Biochemist: The target is the HutD protein from Paracoccaceae, and the binder is a 65-residue minibinder.

Target sequence: MRILGCSDYREMPWANGKGVTVELAKAMRHGRLLWRLSMAVVAEDGPFSIFPDIERNLTVLDGAGFRLLGEAIDLDCQPLRPVAFAGDIPVSAVIYGGVSTDFNVMTDRALPLPEVAVSSGQLAAGGLLAMFALDKAVVNDAAVEPYGLALVEGAAQVIGRVLAVRLFV

Starting binder sequence: MSEALKRLIRYLENYAELYDEETKKILATAARMLREGKSVEEAKAYLREVGMEKFEQVFNPGKDS

Computed backbone of the complex, before any changes:
């Protein structure tokens, strides 16, 4: 089991100078991305960057949320309600009323899509569980700070609320 | 070089970390072309030449959410 807190994360400024991506964790195999977990702040309308061959899952953690619009995409990104979309289809954010913080899962398109849900209590074994603490949590008797991360390759017992990401790697 | 160009080069370097070693090398070459004073259009032309035109959108960055 691996436990991460905010001091372990990597900050990556955006090319447009209008924000920062916080990378929580990333896994590579044979030089190829398997998955990446990140956070960012969405403060204004505008397009998302394009990531060929990547599938995305986005959850608003805090704030009013926003709408994601593209030619064949119209997603209502409400707090704690995960949405899934292709990383290489153009989408733009339309802000509902204020700044939002979101949580992102990127997976290589060749992998099965991740399962993402708010959870607590017993989580069955299967794949890799990446559990993001929405508040202070305890995972298998280990404390996880708010916005901290626990990575588990087995079953988990969770006290508190987590955004549970099941990755099929 | 301009601040906008510095941000683009740094972004390209971080962006490349999401991809395999062959793609990383190609995107690193594009970033190095910009460092050496080549234009964005020259870097895009390089991507087309090596069959990586799907990455041309990297030069039109948005929210890297």
């Amino acid at each position: 089991m691996r436990i991460l807190g905010c001091s372990d994360y990597r900050e990556m400024p955006w090319a447009n100078g209008k924000g920062v991506t916080v990378e929580l964790a990333k896994a590579m195999r044979h030089g190829r991305l398997l998955w990446r977990l990140s956070m960012a702040v969405v403060a204004e309308d505008g397009p998302f960057s394009i990531f060929p061959d990547i599938e995305r899952n986005l959850t608003v953690l805090d704030g009013a949320g926003f709408r994601l619009l593209g030619e064949a995409i119209d997603l209502d990104c409400q707090p704690l309600r995960p949405v899934a979309f292709a990383g290489d289809i153009p989408v733009s954010a339309v802000i509902y009323g204020g700044v939002s913080t979101d949580f992102n899962v990127m997976t290589d398109r060749a992998l099965p899509l991740p399962e993402v849900a708010v959870s607590s209590g017993q989580l069955a074994a299967g794949g890799l569980l990446a559990m993001f603490a929405l508040d202070k949590a305890v995972v298998n008797d280990a404390a996880v700070e708010p916005y901290g991360l626990a990575l588990v390759e087995g079953a988990a017992q969770v006290i508190g609320r987590v955004l549970a990401v099941r990755l099929f790697v | 070089m301009s601040e906008a160009l510095k941000r683009l080069i740094r972004y390209l370097e971080n962006y490349a970390e999401l991809y395999d070693e062959e793609t990383k090398k190609i995107l690193a070459t594009a970033a190095r072309m910009l460092r050496e004073g080549k234009s964005v259009e020259e870097a895009k032309a390089y991507l087309r030449e090596v069959g990586m035109e799907k990455f041309e959108q990297v030069f039109n960055p948005g929210k890297d959410s």

Where do they meet?

Structural biologist: The site spans strands and loops of HutD. The binder's first helix runs past target Ala15, Arg10 and Phe51, its fourth helix meets target Pro52, and its tail lies against target Trp14 and Phe48. Every structure and binding outcome here is computed, not measured.

Biochemist: What does the first step, Arg7Ala in the binder's first helix, do?

Structural biologist: Computed binding goes down sharply. Arginine hydrogen-bonds to the backbone of target Ala15 and rests against Ala15 and Gly17, whereas alanine only grazes Ala15. The starting design seems to need that reach, so arginine stays.

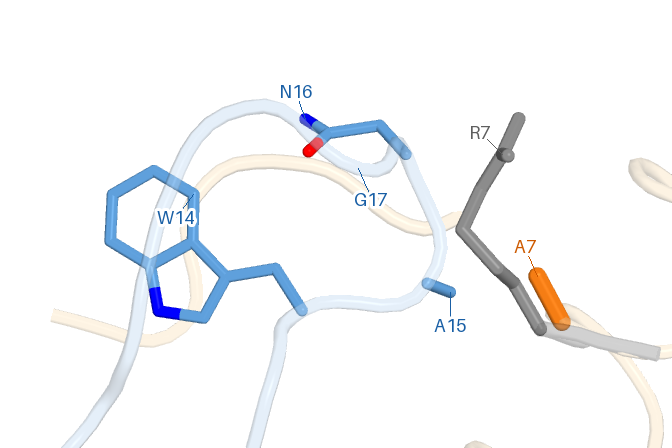
Arg7Ala, with the old side chain gray, the new one orange, and target Trp14, Ala15, Asn16 and Gly17 blue. Only one of the repeated predictions is pictured each time, with dashes for its possible hydrogen bonds; the description keeps to bonds found in a majority of the models.

Biochemist: What about Lys63Met, in the tail?

Structural biologist: The modelled interface improves, making this the best design so far. Methionine gives up lysine's contact with target Ala93 and its hydrogen bond to the Glu44 backbone, but still lies against Trp14, Val42, Gly46 and Phe48. That largely nonpolar patch probably prefers an uncharged chain.

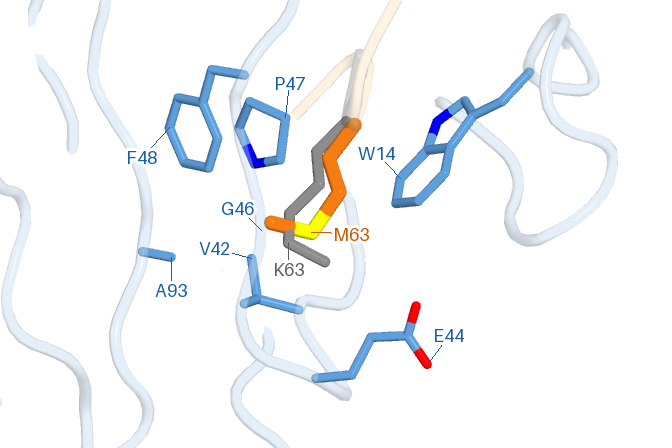
Lys63Met among target Trp14, Val42, Glu44, Phe48 and Ala93.

Biochemist: And Glu17Phe, in the first helix?

Structural biologist: It is predicted to be strongly deleterious and is dropped. Glutamate forms salt bridges with target Arg10 and Lys26. The ring instead touches target Lys26, Met28, Leu33 and Arg36, while binder Arg7 and Tyr11 lose packing against target Ala15. Nonpolar contact apparently cannot replace the charge pairing.

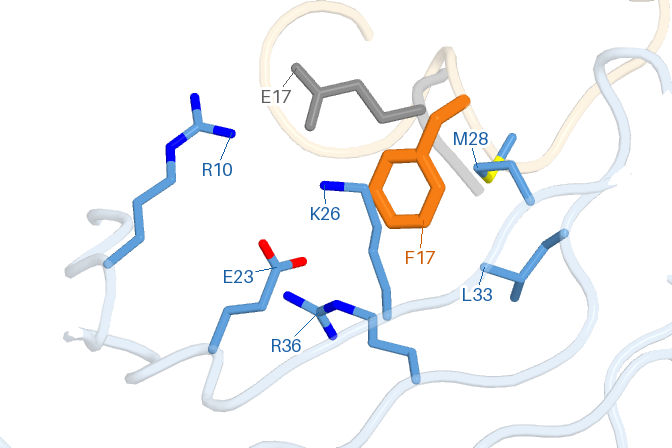
Glu17Phe near target Arg10, Lys26, Met28, Leu33 and Arg36.

Biochemist: How do Tyr11Arg in the first helix and Gln57Gly in the fourth fare together?

Structural biologist: Computed binding goes up, and both join Met63 in the best design so far. Like tyrosine, arginine touches target Ala15 and hydrogen-bonds to Ser49. Glycine loses glutamine's contact with target Ile50, but binder Tyr15 now leans on that residue, and binder Asp64 gains a hydrogen bond to target Ser49. Neither swap can be credited separately.

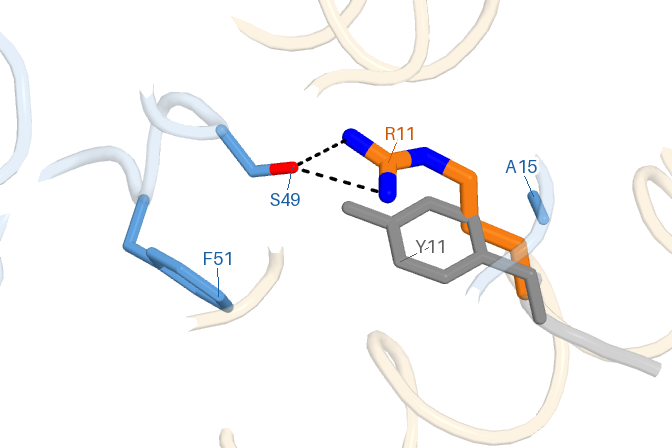
Tyr11Arg beside target Ala15, Ser49 and Phe51.

Biochemist: What happens with Met63Phe and Asp64Ala, both in the tail?

Structural biologist: The modelled interface deteriorates greatly, so neither is kept. Phenylalanine retains methionine's contacts and adds target Glu44 and Asp45, while alanine loses aspartate's hydrogen bond to target Ser49. The bulky ring, the missing bond or both could be responsible.

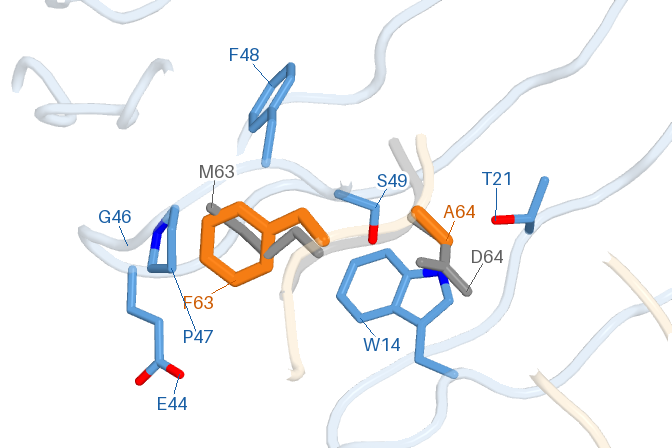
Met63Phe and Asp64Ala with target Trp14, Thr21, Glu44, Phe48 and Ser49.

Biochemist: And Met63Phe paired with Tyr19Phe, in the loop after the first helix?

Structural biologist: Computed binding goes down steeply, and the pair is discarded. Tyrosine rests on target Pro52 and Ile54 and hydrogen-bonds to the Pro52 backbone. Losing its hydroxyl may matter, but this variant cannot be placed reliably on the target, and the swaps' effects cannot be separated.

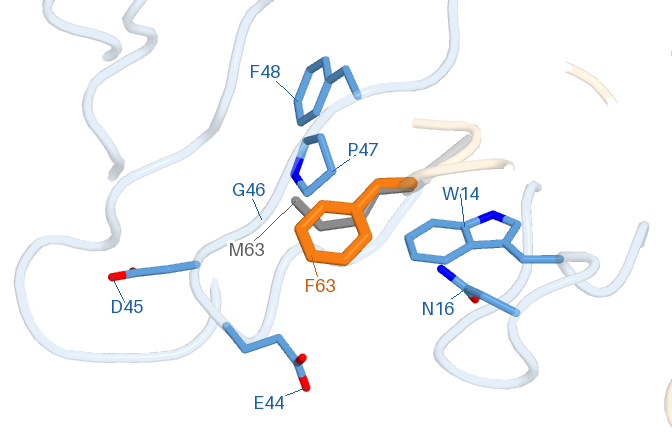
Met63Phe near target Trp14, Glu44, Asp45 and Phe48.

Biochemist: What does Leu18Phe do at the end of the first helix?

Structural biologist: It is predicted to be highly deleterious, so leucine stays. Leucine nestles among target Leu33, Phe51 and Ile54. The ring reaches target Arg36 and Met106 but leaves Ile54, as does binder Tyr19, and binder Asp20 loses its backbone hydrogen bond to target Gly31. The extra bulk may displace the adjoining binder loop.

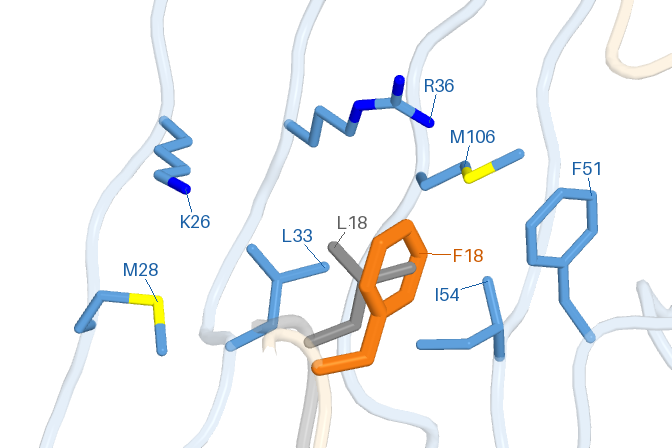
Leu18Phe among target Leu33, Arg36, Phe51, Ile54 and Met106.

Biochemist: How about Pro61Met, in the tail?

Structural biologist: That swap is predicted to be neutral. Proline touches target Ala15, and methionine adds Asn16, to no evident advantage. The best design so far keeps proline.

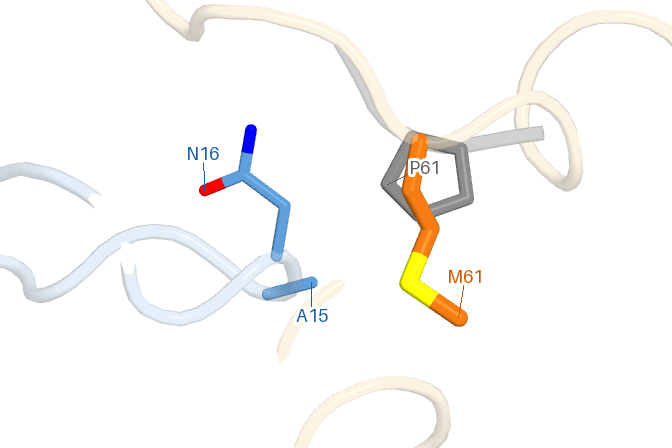
Pro61Met beside target Ala15 and Asn16.

Biochemist: And Lys54Met, in the fourth helix?

Structural biologist: Computed binding goes down. Both side chains lie against target Pro52, but only lysine forms a salt bridge with Asp53. Unlike the lysine formerly at binder position 63, this one has a charged partner, which probably explains its value. It stays.

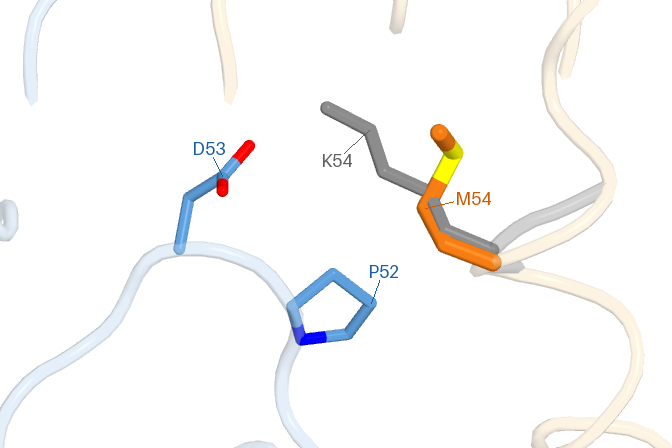
Lys54Met beside target Pro52 and Asp53.

Biochemist: What comes of Asp20Phe, in the loop after the first helix?

Structural biologist: The modelled interface deteriorates severely, and aspartate remains. Its backbone hydrogen bond with target Gly31 gives way to phenylalanine's packing against Gly31 and Arg32. Since that bond comes from the main chain, aspartate may help indirectly, by favoring a suitable loop shape.

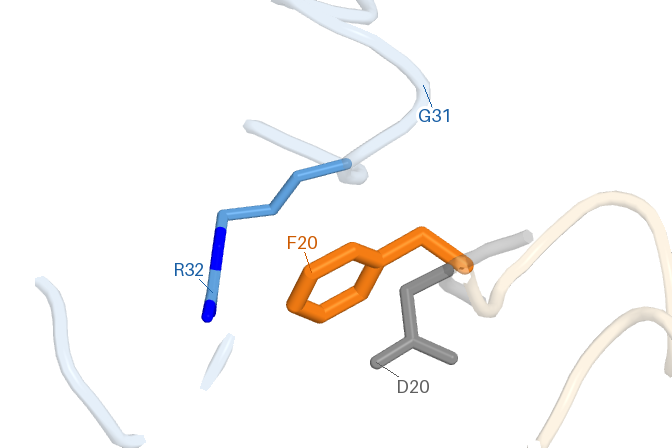
Asp20Phe next to target Gly31 and Arg32.

Biochemist: The next step combines Arg11His and Leu18Ile in the first helix. What is the outcome?

Structural biologist: The pair is predicted to be deleterious and is set aside. Histidine still touches target Ala15 but lacks arginine's hydrogen bond to Ser49, and binder Met63 also loses a bond to that serine. Isoleucine keeps target Leu33 and Phe51 and gains a backbone hydrogen bond with Leu33, but loses Ile54. Either swap could contribute.

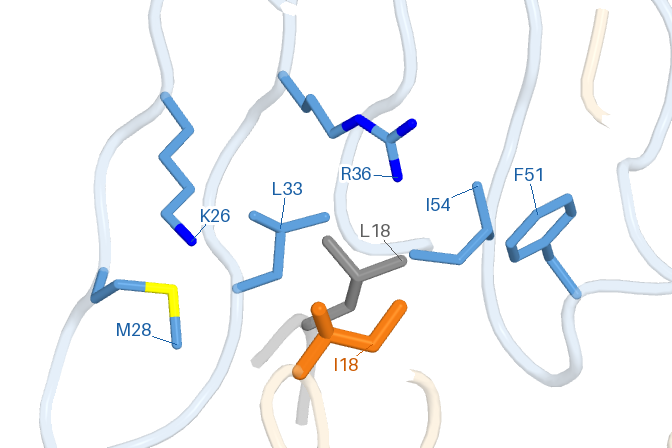
Leu18Ile with target Leu33, Phe51 and Ile54.

Biochemist: And Leu18Ile alone?

Structural biologist: Computed binding goes down sharply against the best design so far, so leucine is retained. Isoleucine again loses target Ile54. Binder Tyr19 loses it too, and binder Asp20 trades its bond with target Gly31 for a salt bridge with Arg32. As isoleucine matches leucine in size, shape seems to matter here. The contacts do not clearly explain why the drop is milder alongside Arg11His.

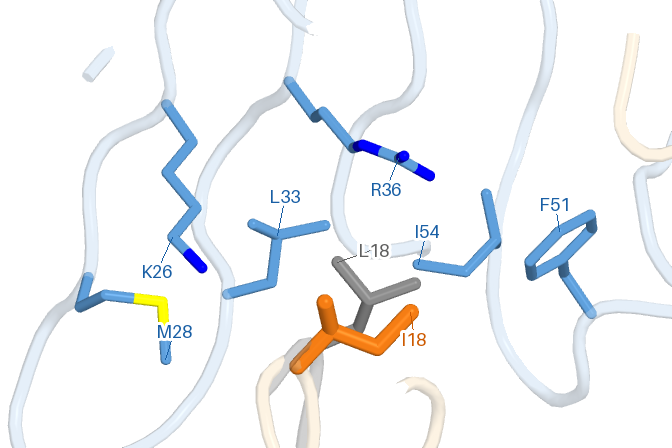
Leu18Ile amid target Lys26, Met28, Leu33, Arg36, Phe51 and Ile54.

Biochemist: What does Arg7Ala do in the current design?

Structural biologist: This time the modelled interface improves, giving a new best design so far. Alanine sits against target Ala15, without arginine's hydrogen bond or its contact with target Gly17. Those contacts alone do not explain the reversal, but the binder now carries Met63, Arg11 and Gly57. Perhaps Arg11, one helical turn away, makes another positive charge redundant or repulsive.

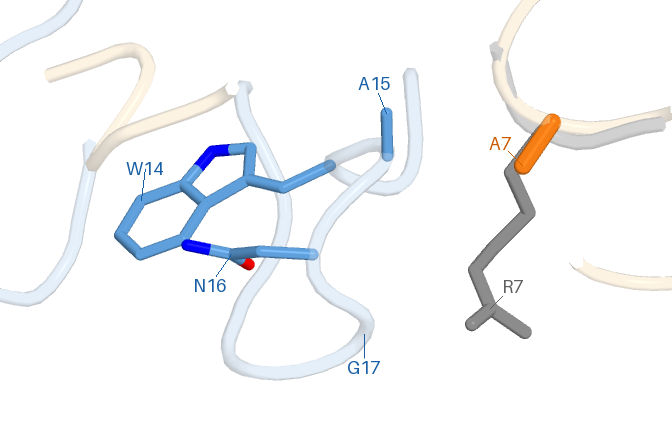
Arg7Ala beside target Trp14, Ala15, Asn16 and Gly17.

Biochemist: How does Asp64Phe fare in the tail?

Structural biologist: It is predicted to be very deleterious and is rejected. Phenylalanine keeps contact with target Trp14 and Thr21 and adds Phe51, but loses the hydrogen bond to Ser49, while binder Leu18 slips off target Ile54. The earlier alanine lacks that bond too, suggesting this position needs a small polar side chain.

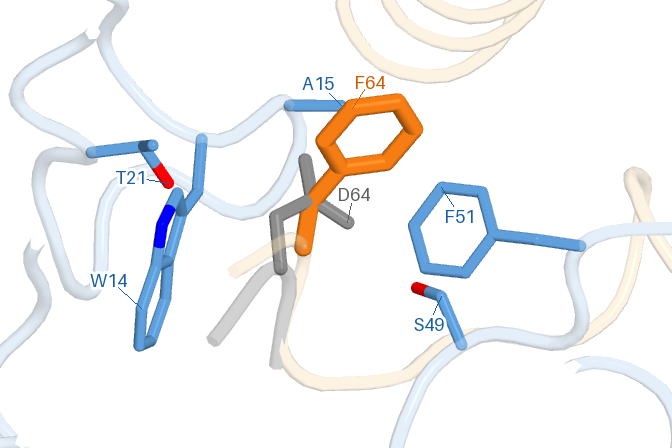
Asp64Phe with target Trp14, Thr21, Ser49 and Phe51.

Biochemist: What about Glu17Ala, in the first helix?

Structural biologist: Computed binding goes down a long way, so glutamate stays. The salt bridges to target Arg10 and Lys26 vanish, and alanine merely brushes Met28. With both large and small nonpolar replacements faring badly, the negative charge looks important, even with the like-charged target Glu23 nearby.

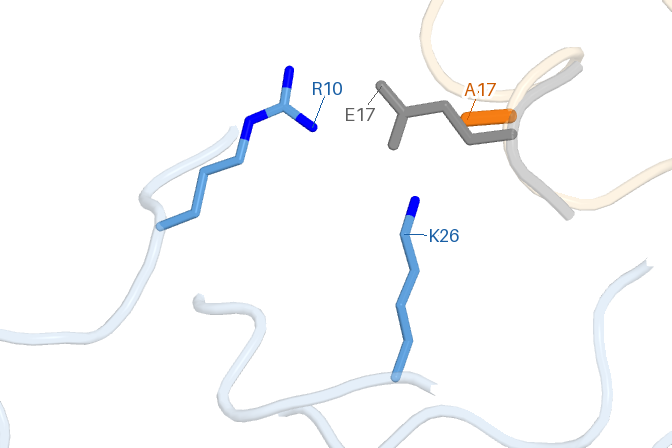
Glu17Ala facing target Arg10 and Lys26.

Biochemist: And Tyr19Leu, in the following loop?

Structural biologist: The modelled interface deteriorates drastically, and tyrosine is kept. No reliable bound arrangement emerges, so there are no new contacts to interpret. Leucine lacks both the ring and the hydroxyl, which plausibly hold tyrosine against target Pro52 and Ile54.

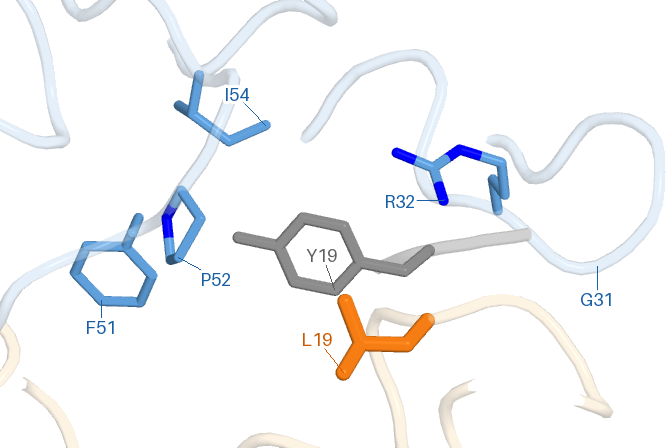
Tyr19Leu near target Phe51, Pro52 and Ile54.

Biochemist: What happens with Tyr15Gln in the first helix plus Pro61Leu in the tail?

Structural biologist: Computed binding goes down, and neither is carried forward. Glutamine preserves the hydrogen bond to the target Ile50 backbone but loses tyrosine's packing against Ile50 and Phe51. Leucine only skims target Ala15 and Pro47, whereas proline in this design rests on Ala15 and Asn16. Looser packing at either position could account for the drop.

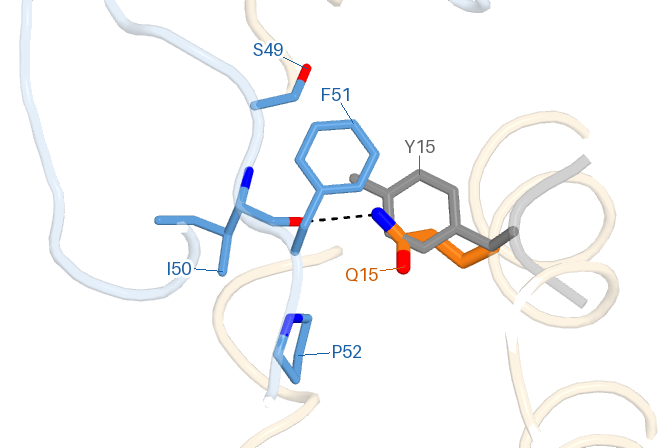
Tyr15Gln alongside target Ser49, Ile50, Phe51 and Pro52.

Biochemist: And Ser65Val, at the binder's C-terminus?

Structural biologist: The swap is predicted to be deleterious, so serine remains. Valine keeps target Phe48 and Arg56 and adds Trp14, Ala40 and Val42, but loses serine's hydrogen bond to Asp102. Satisfying that carboxylate seems worth more than extra nonpolar contact.

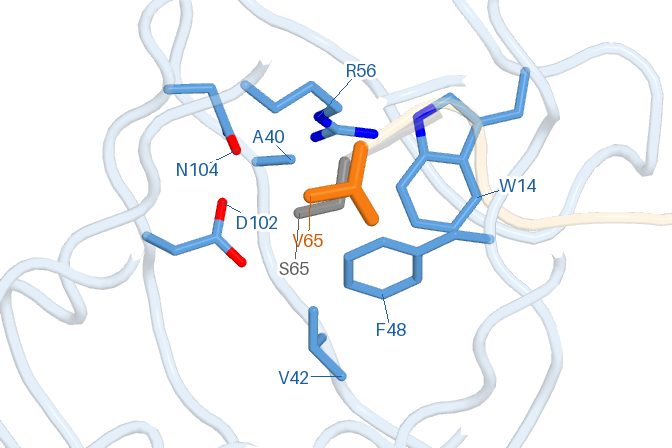
Ser65Val among target Trp14, Ala40, Val42, Phe48, Arg56 and Asp102.

Biochemist: What does Ala7Asn do in the first helix?

Structural biologist: The modelled interface deteriorates, and alanine stays. Both residues touch target Ala15, so the contacts offer no explanation. Asparagine's weaker tendency to form a helix is one possibility.

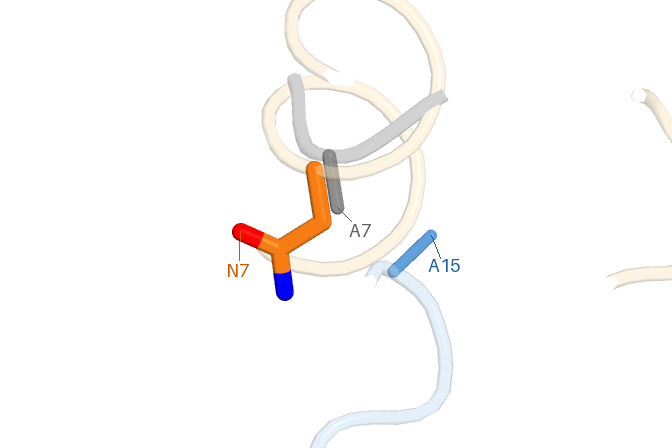
Ala7Asn beside target Ala15.

Biochemist: Which design is best overall?

Structural biologist: The one carrying Arg7Ala, Tyr11Arg, Gln57Gly and Lys63Met. Its computed binding is far above that of the starting design, and its interface is predicted with confidence.

Final binder sequence: MSEALKALIRRLENYAELYDEETKKILATAARMLREGKSVEEAKAYLREVGMEKFEGVFNPGMDS

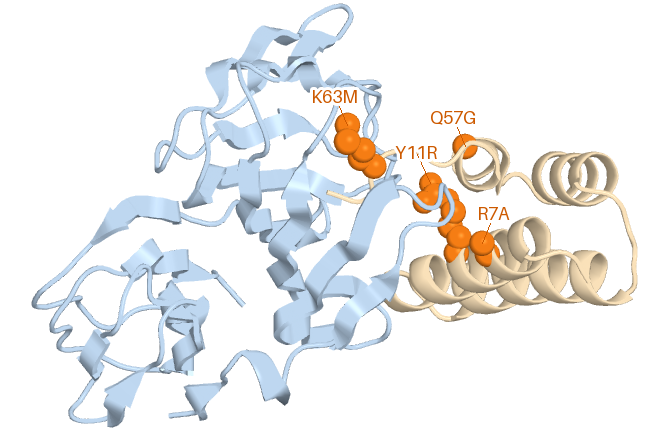
The final complex, with the target pale blue, the binder pale orange, and side chains that differ from the start as orange spheres.

Biochemist: So what does this target want from a binder?

Structural biologist: Around the end of the binder's first helix, the predictions favor a negative charge at 17 for target Arg10 and Lys26, leucine at 18 for target Phe51 and Ile54, tyrosine at 19 for target Pro52, and aspartate at 20, where the backbone meets target Gly31. In the fourth helix, they favor a positive charge at 54 opposite target Asp53.

In the tail, they favor flexible, nonpolar methionine at 63 against target Trp14, Val42 and Phe48, then small hydrogen-bonding side chains at 64 and 65 for target Ser49 and Asp102. Binder Arg11 and Gly57 are supported as a pair, and alanine at 7 is favored only in the design that already has them and Met63.

The predictions argue against reshaping binder Leu18, and against trading salt bridges or the hydrogen bonds at 20, 64 and 65 for nonpolar bulk. Several such swaps touch more of the target, yet computed binding goes down.